Side-chain substitutions in a nanobody against a DUF7683 domain-containing protein

Target, a DUF7683 domain-containing protein from an Alphaproteobacteria bacterium: MVEIERYIAVFNRDGFGDEFLVQELPLPDIPLLELQKLFSIAGDNPMYDCYPITIANVSFFKKWVDQEFNFERYEYFLECSAKS

Starting nanobody, numbered sequentially along the chain: QVQLVESGGGLVQPGGSLRLSCAASGSGRRMRTPGWYRQAPGEQRESVASMSPGGTEIYADSVKGRFTISRDNAKNTVALQMNSLKPEDTAVYYCHAKVKVGPYLSDYWGQGTQVTVSS

In silico complex, binder last:
């Protein structure tokens, strides 16, 4: 497995500013099994891709970040990057 | 596999307008630091318009005031609005972006779209 860091990528929706990537909110090490269950992902998938955070699943992420979510203004994605 | 696909090129008279569009085909992955480049025959590829990591728009001096880069986050596309076109704008225009593929951020280029400005 590749060593990774997970974070929430925050993008402006159209019409809400000049930036498209507003910020990246670091996440602690969340057990992979919990993320797989949340997104209905198979147990052999390490979840290296980008996954949308929406009203339907945001309550899970509020347990891990102290962040106000504004889905009218922003889109949010669970992402990761390889540690260098 | 991620591929950037340009559209909107063509033949136009001087003073006319064209709108180029670029989409990431495949997984709907977000284009980061998107930009437009062009190459005329016998010349080096040059930057035309780009967005910095912070979203700042950067334009070549030869196109300032005439070209506008923009993005549509819902469609995951980036566009170049080209107004007041001149014969010297004739070139193949390429889309470029960094795209995350798995845990890596990689450079991708489109195959290009021809823009010809001629009477």
């Amino acid at each position: 497995m590749v060593e990774i860091e997970r974070y929430i990528a925050v993008f402006n929706r159209d019409g809400f500013g000049d930036e498209f990537l507003v910020q990246e909110l670091p996440l602690p090490d969340i057990p992979l099994l919990e993320l797989q269950k949340l997104f209905s992902i198979a147990g052999d998938n390490p979840m290296y891709d980008c996954y949308p955070i929406t009203i339907a699943n945001v309550s899970f992420f509020k347990k891990w970040v102290d962040q106000e979510f504004n889905f009218e203004r922003y889109e949010y994605f669970l992402e990761c990057s390889a540690k260098s | 596999q991620v591929q950037l696909v340009e559209s909107g090129g063509g033949l136009v008279q001087p003073g006319g307008s064209l709108r180029l569009s670029c989409a990431a085909s495949g997984s709907g992955r977000r284009m980061r630091t998107p930009g437009w480049y062009r190459q005329a025959p016998g010349e080096q590829r040059e930057s035309v318009a780009s967005m910095s990591p912070g979203g700042t728009e950067i334009y070549a001096d030869s196109v300032k005031g005439r070209f506008t880069i923009s993005r549509d986050n819902a469609k995951n596309t980036v566009a170049l609005q080209m107004n007041s076109l001149k014969p010297e704008d004739t070139a193949v225009y390429y889309c470029h972006a960094k795209v995350k593929v798995g845990p890596y951020l990689s450079d991708y280029w489109g195959q290009g779209t021809q823009v010809t400005v001629s009477s």

All structures and effects on binding described here are computed predictions, not measurements.

1. The first mutant is M51T+G102I+Y104N. In the starting binder, M51 of CDR2 has no steady partner, while in CDR3 G102 grazes target Y48, D49 and C80, and Y104 rests against target A82. The combination is predicted to be harmful. It yields no reliable model of the complex, so no particular contact can be blamed, and the starting design remains the incumbent.

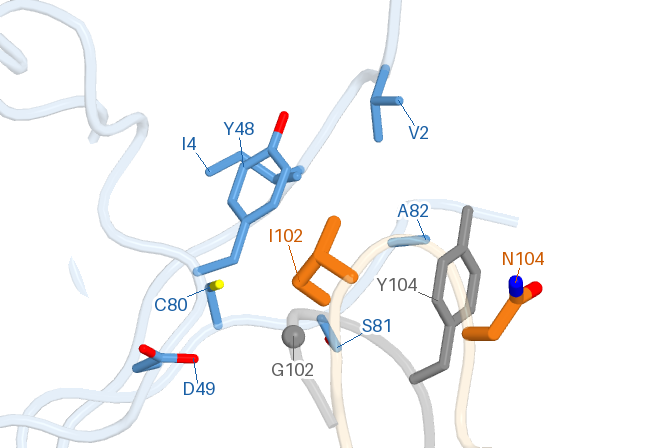
G102I+Y104N near target Y48, D49, C80 and A82, with old side chains in gray, new ones in orange and target residues in blue. Here and below, any dashes link polar atoms that lie close in one sampled model; the discussion ignores those that don't recur across predictions.

2. G55S+K100I replaces a CDR2 glycine that brushes target E19 and F20, and a CDR3 lysine that hydrogen-bonds to target S81 and the backbone of C80. The pair is predicted to be harmful, and its placement on the target is uncertain. An isoleucine side chain cannot donate hydrogen bonds, which may explain the loss, although G55S could contribute.

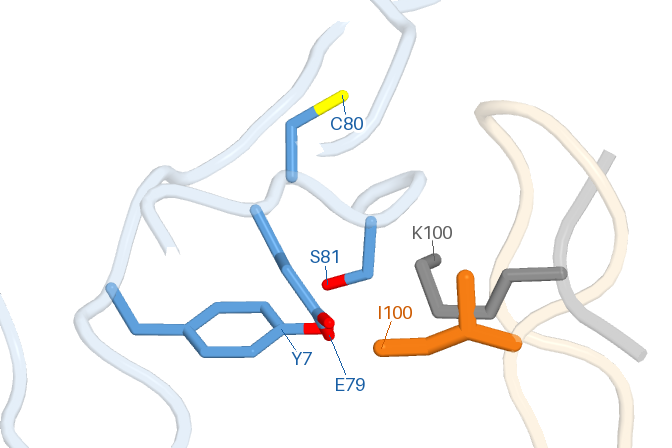
K100I beside target Y7, E79, C80 and S81.

3. In R29W+G102A+P103S, the outgoing CDR1 arginine forms a salt bridge with target D49, and G102 makes only glancing contact. P103 lies against target Y48, S81 and A82, sharing a backbone hydrogen bond with A82. The predicted effect is harmful, with no dependable binding geometry. Losing either the charge or the proline's packing is a plausible cause.

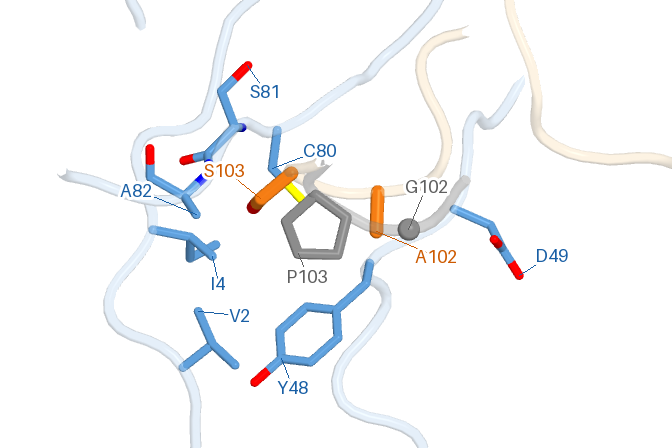
P103S and G102A, overlaid on the earlier design's pose, near target Y48, S81 and A82.

4. T33N+K100M changes a CDR1 threonine with no steady contact, along with the lysine bonded to target C80 and S81. This mutant is also predicted to be harmful and cannot be placed with confidence. Methionine approximates lysine's length but lacks its amino group, which again hints that the polar tip matters, though neither mutant changes K100 alone.

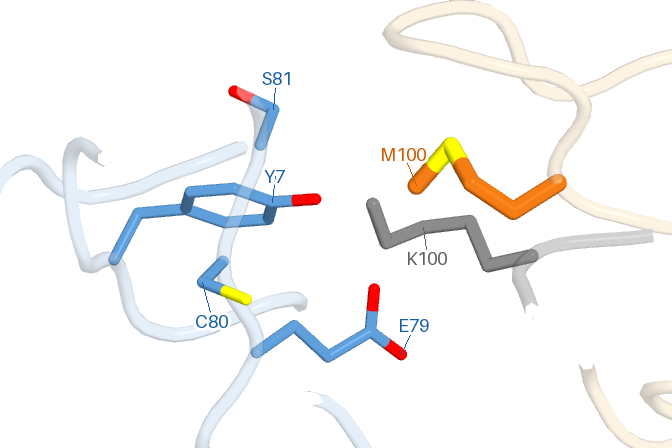
K100M with target Y7, E79, C80 and S81.

5. T33L+G102W puts leucine at the same unengaged threonine and tryptophan at the glycine that skirts target Y48, D49 and C80. Together they are predicted to be harmful, and the complex is poorly defined. So large a ring may crowd the CDR3 contact, but an effect of L33 on CDR1 cannot be excluded.

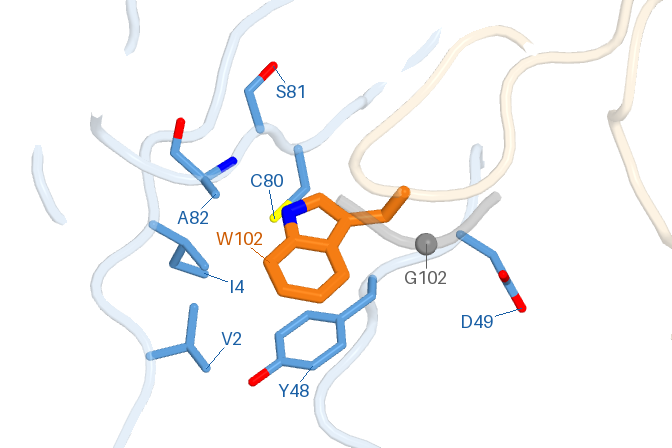
G102W near target Y48, D49, C80 and S81.

6. Y104L alters only the CDR3 tyrosine that rests on target A82. The substitution is predicted to be harmful and leaves no trustworthy pose. Here the loss belongs to a single position. Since leucine is also hydrophobic, the likely requirement is something more specific to tyrosine, such as its flat ring or its hydroxyl.

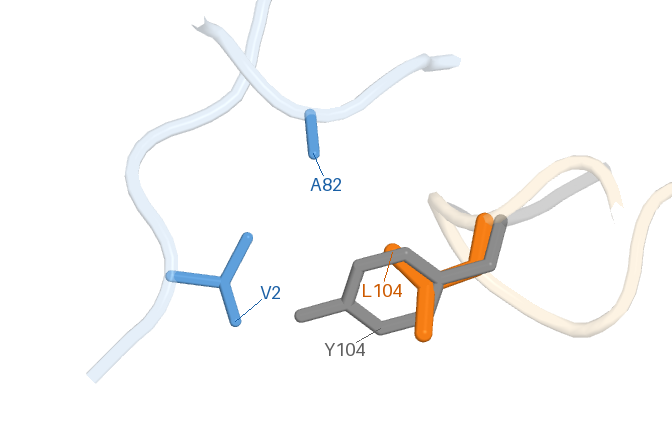
Y104L beside target V2 and A82.

7. G54L+G102M+P103D enlarges two lightly engaged glycines, G54 by target E19 and G102 by target Y48, D49 and C80, and replaces the proline seated on target Y48, S81 and A82. The set is predicted to be harmful. No reliable pose emerges, but partly burying a charged aspartate where proline packed would be expected to carry a cost.

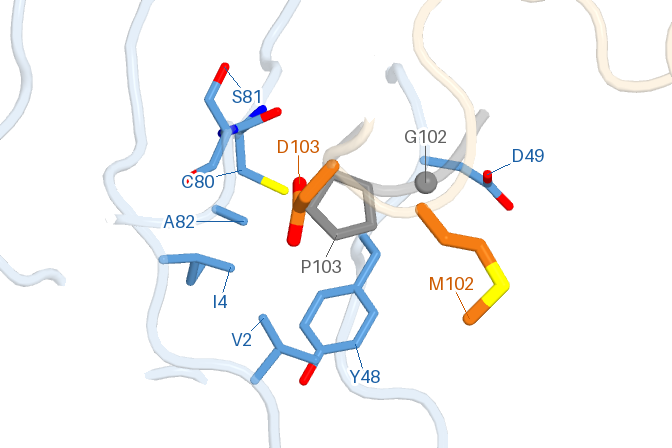
P103D and G102M, overlaid on the earlier design's pose, near target Y48, D49, S81 and A82.

8. P34I+P103I+L105Y removes a CDR1 proline that grazes target F20, the CDR3 proline on target Y48, S81 and A82, and a leucine with no steady partner. The mutant is predicted to be strongly helpful and becomes the incumbent. I103 keeps the proline's contacts and adds target C80, while Y105 both packs against and hydrogen-bonds to target S81; I34 has no steady contact. The pose also shifts: binder R29 takes over target F11 from binder R30 and bonds to the backbone of target N12, R30 loses its salt bridge to target E75, and the backbone of binder G28 bonds to target E19. Fuller coverage of the target's C80–A82 strand probably contributes, but no one substitution can claim the gain.

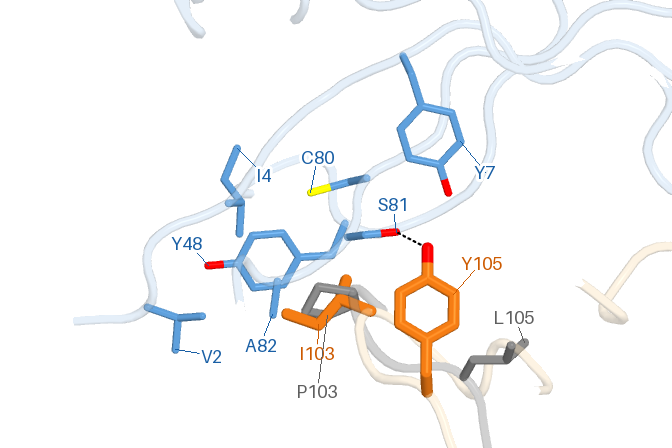
P103I and L105Y with target Y48, C80, S81 and A82.

9. R29S+Y105S shortens two side chains. R29 now lies on target F11, pairs with E75 and hydrogen-bonds to the backbones of N12 and E19, while binder Y105 holds target S81. The change is predicted to be very harmful, and the binder has no well-defined placement. Serine is probably too short to reproduce either side chain's contacts.

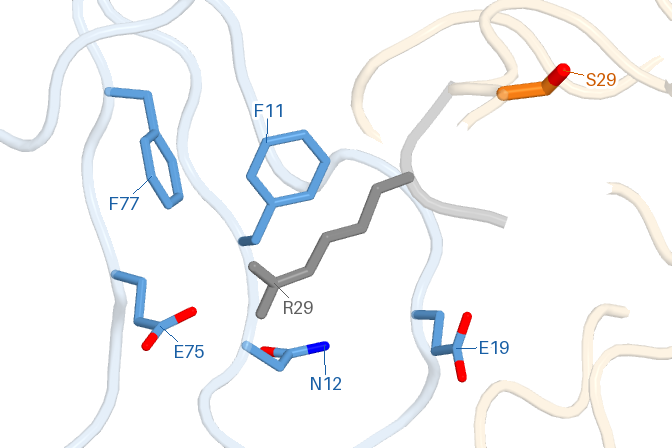
R29S, overlaid on the earlier design's pose, near target F11, N12, E19 and E75.

10. R29Y+G102A exchanges the arginine engaged with target F11, N12, E19 and E75 for an aromatic residue, and adds a methyl group at the glycine brushing target C80. A strongly harmful effect is predicted. Y29 finds no steady partner, A102 remains marginal, and binder K100 loses its hydrogen bond to target S81. The missing arginine network is the likeliest cause.

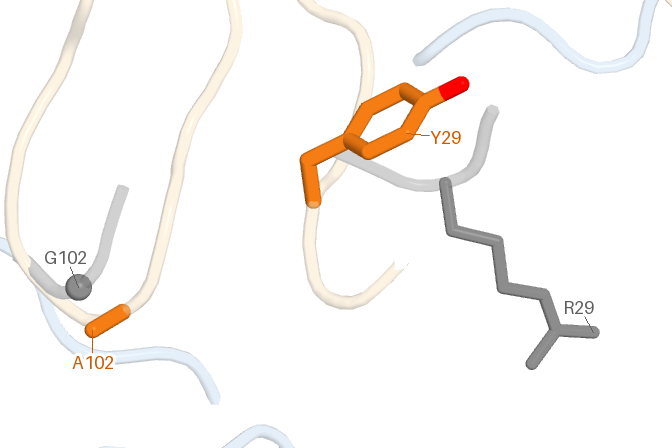
R29Y+G102A, with the old binder laid onto the new pose and no target residue close enough to draw.

11. R29I+I103F replaces the same arginine, together with the isoleucine fitted against target Y48, C80, S81 and A82. This pair is predicted to be very harmful and gives no credible pose. Isoleucine at 29 cannot form a salt bridge, and phenylalanine may fit poorly at 103; the two effects cannot be separated.

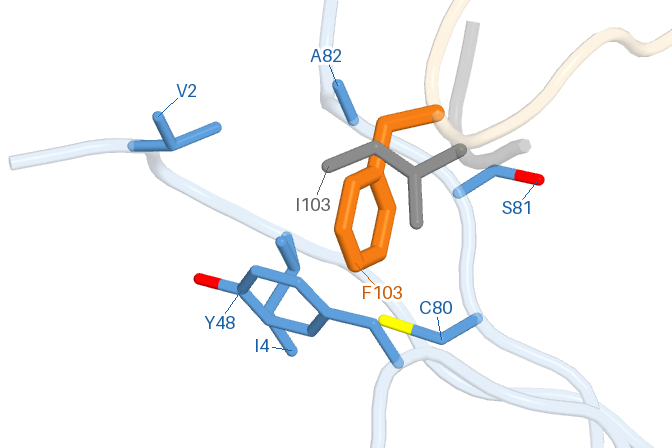
I103F, overlaid on the earlier design's pose, near target Y48, C80, S81 and A82.

12. S27A+G102S alters two peripheral residues, which only skim target E19 and C80 respectively. The mutant is predicted to be helpful, and both substitutions pass into the incumbent. A27 has no steady contact, S102 still only skims C80, and the backbone of binder G28 loses its hydrogen bond to target E19. The contacts do not explain the gain.

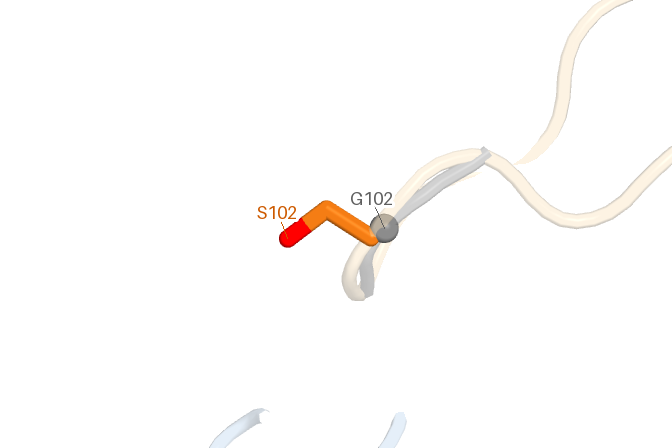
G102S, with no target residue near enough to be shown.

13. S102L places a larger, nonpolar side chain at the serine that grazes target C80. It is predicted to be harmless but no improvement, so the incumbent keeps serine. L102 does pack against target Y48. Position 102 evidently has room for moderate bulk, but an added contact need not improve predicted binding.

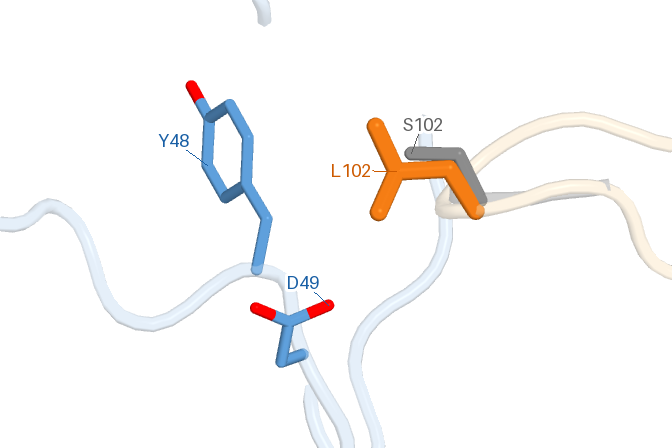
S102L beside target Y48 and D49.

14. G28V gives a branched side chain to a CDR1 glycine in slight contact with target E19. Predicted to be helpful, it joins the incumbent. V28 packs against target E19 and F20. Binder A24 also reaches F20, binder R30 pairs with target E79, and binder N76 bonds to the backbone of E19, while binder R29 and M31 give up packing on E19 and F20 respectively. Valine seems to fill space beside this target loop and resettle its neighbours.

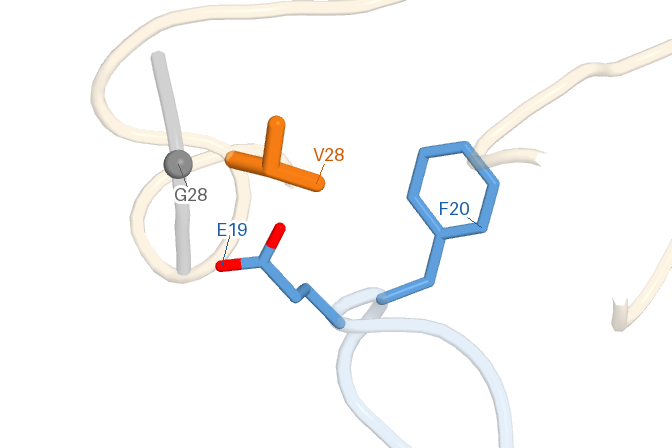
G28V with target E19 and F20.

15. P53L+Y105H replaces a CDR2 proline lying on target L21 and E24, and the tyrosine bonded to target S81. The pair is predicted to be harmless, leaving the incumbent unchanged. L53 packs on target F20 instead, as does binder M31, while binder A24 and I34 lose that contact. H105 scarcely reaches S81. The gains and losses may roughly cancel.

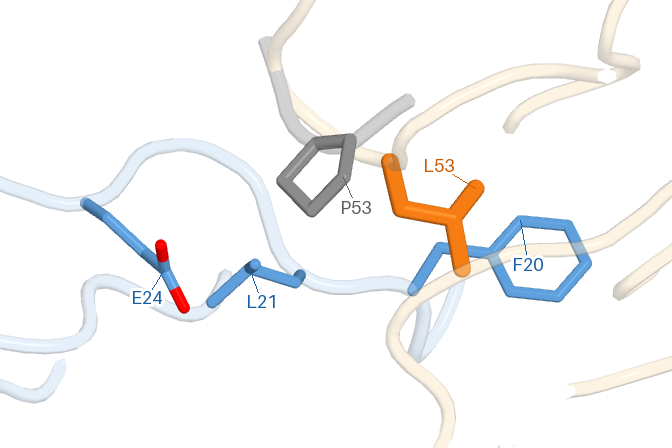
P53L near target F20, L21 and E24.

16. V28T+R32L changes the valine on target E19 and F20, and a CDR1 arginine that leans on target L21 and forms salt bridges with E24 and E79. The result is predicted to be very harmful. T28 trades packing for a hydrogen bond to E19, and L32 only grazes L21 and E24. Binder K100 gains a salt bridge to E79, apparently without making up the loss. Removing arginine from this acidic patch is a likely cause, though T28 may share the blame.

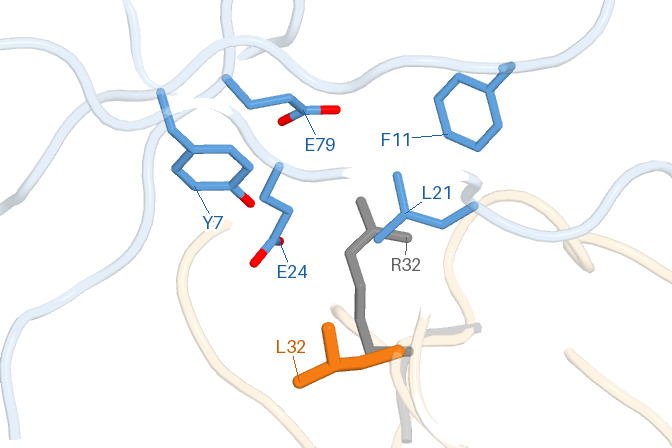
R32L among target L21, E24 and E79.

17. M31I+E57T+V101R spans all three CDRs. M31 lightly touches target F20 and L21, and binder E57 and V101 have no steady partners. The substitutions are predicted to be harmless, and none is carried forward. The new residues are as little engaged as the old, which may be why even changes of charge make little difference.

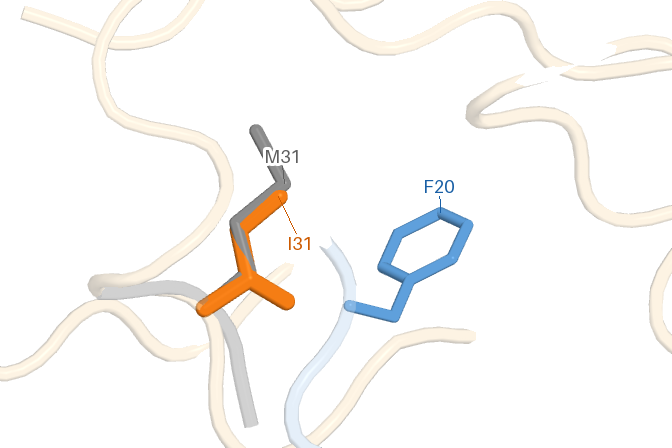
M31I beside target F20.

18. M31W+S102N enlarges the methionine at the edge of target F20 and L21, and the serine at the edge of target C80. This combination is predicted to be strongly harmful. W31 packs against F20, N102 stays marginal, and binder K100 loses its packing on target E79. These small shifts hardly explain so large a loss, though tryptophan's bulk might strain the fit of CDR1.

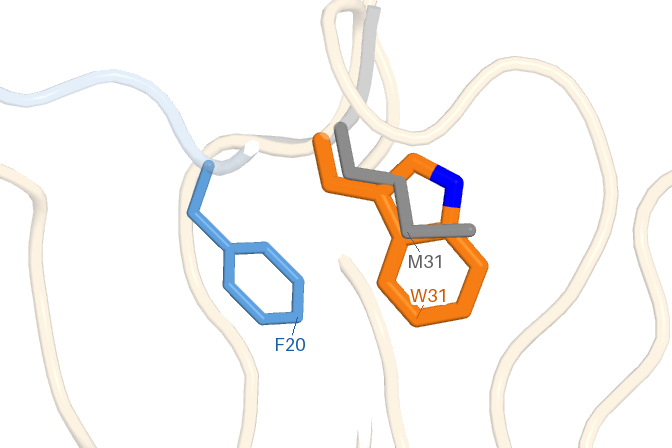
M31W beside target F20.

19. R29F changes only the arginine that lies on target F11, bonds to the backbone of N12 and pairs with E75. It is predicted to be very harmful. F29 preserves the packing but neither polar interaction. Despite some new packing elsewhere, binder R30 and K100 lose contact with target E79, and K100 loses its hydrogen bond to target S81. In keeping with the serine, tyrosine, isoleucine and tryptophan mutants, position 29 appears to need arginine's charged, hydrogen-bonding tip.

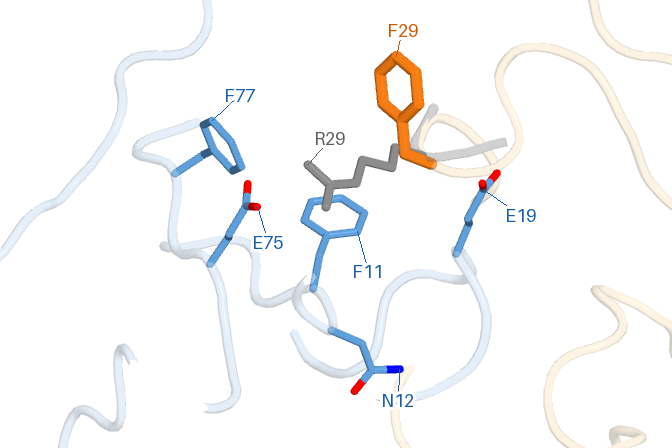
R29F among target F11, N12, E19, E75 and F77.

The best design is mutant 14, which carries S27A+G28V+P34I+G102S+P103I+L105Y and is predicted to bind far better than the start, with a confidently modelled interface: QVQLVESGGGLVQPGGSLRLSCAASGAVRRMRTIGWYRQAPGEQRESVASMSPGGTEIYADSVKGRFTISRDNAKNTVALQMNSLKPEDTAVYYCHAKVKVSIYYSDYWGQGTQVTVSS

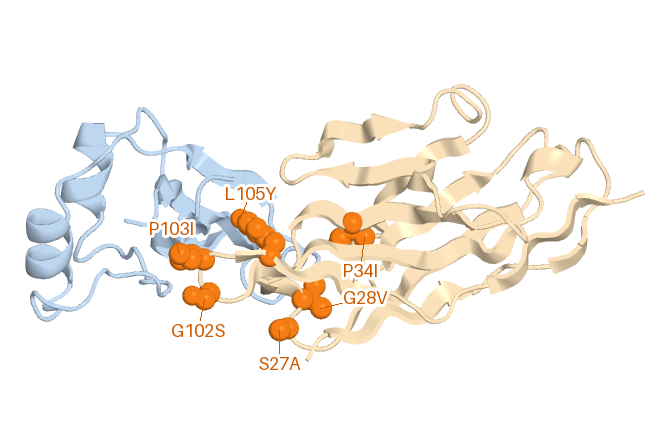
The whole final complex, with the target in pale blue, the binder in pale orange and side chains that differ from the start as orange spheres.

The predictions favor a binder that meets this target's acidic residues with arginines. The clearest case is R29, which combines packing on target F11 with bonds to N12 and E75. Binder R32 pairs with target E24 and E79, supported by R30 on target E79 and framework R71 on target D18. Around target F20 they favor compact nonpolar side chains, notably V28, alongside A24, I34 and V78, with binder N76 hydrogen-bonding to the neighbouring target E19.

Along the target's C80–A82 strand, the favored CDR3 has a hydrogen-bonding lysine at 100, a branched aliphatic residue at 103 and tyrosines at 104 and 105, although histidine at 105 is tolerated together with P53L. Position 102 accepts serine or leucine. The substitutions most clearly to avoid are uncharged replacements for R29 and leucine for Y104. On the weaker evidence of combined substitutions, the predictions also disfavor nonpolar replacements for R32 or K100, polar or aromatic residues at 103, and tryptophan at 31 or 102.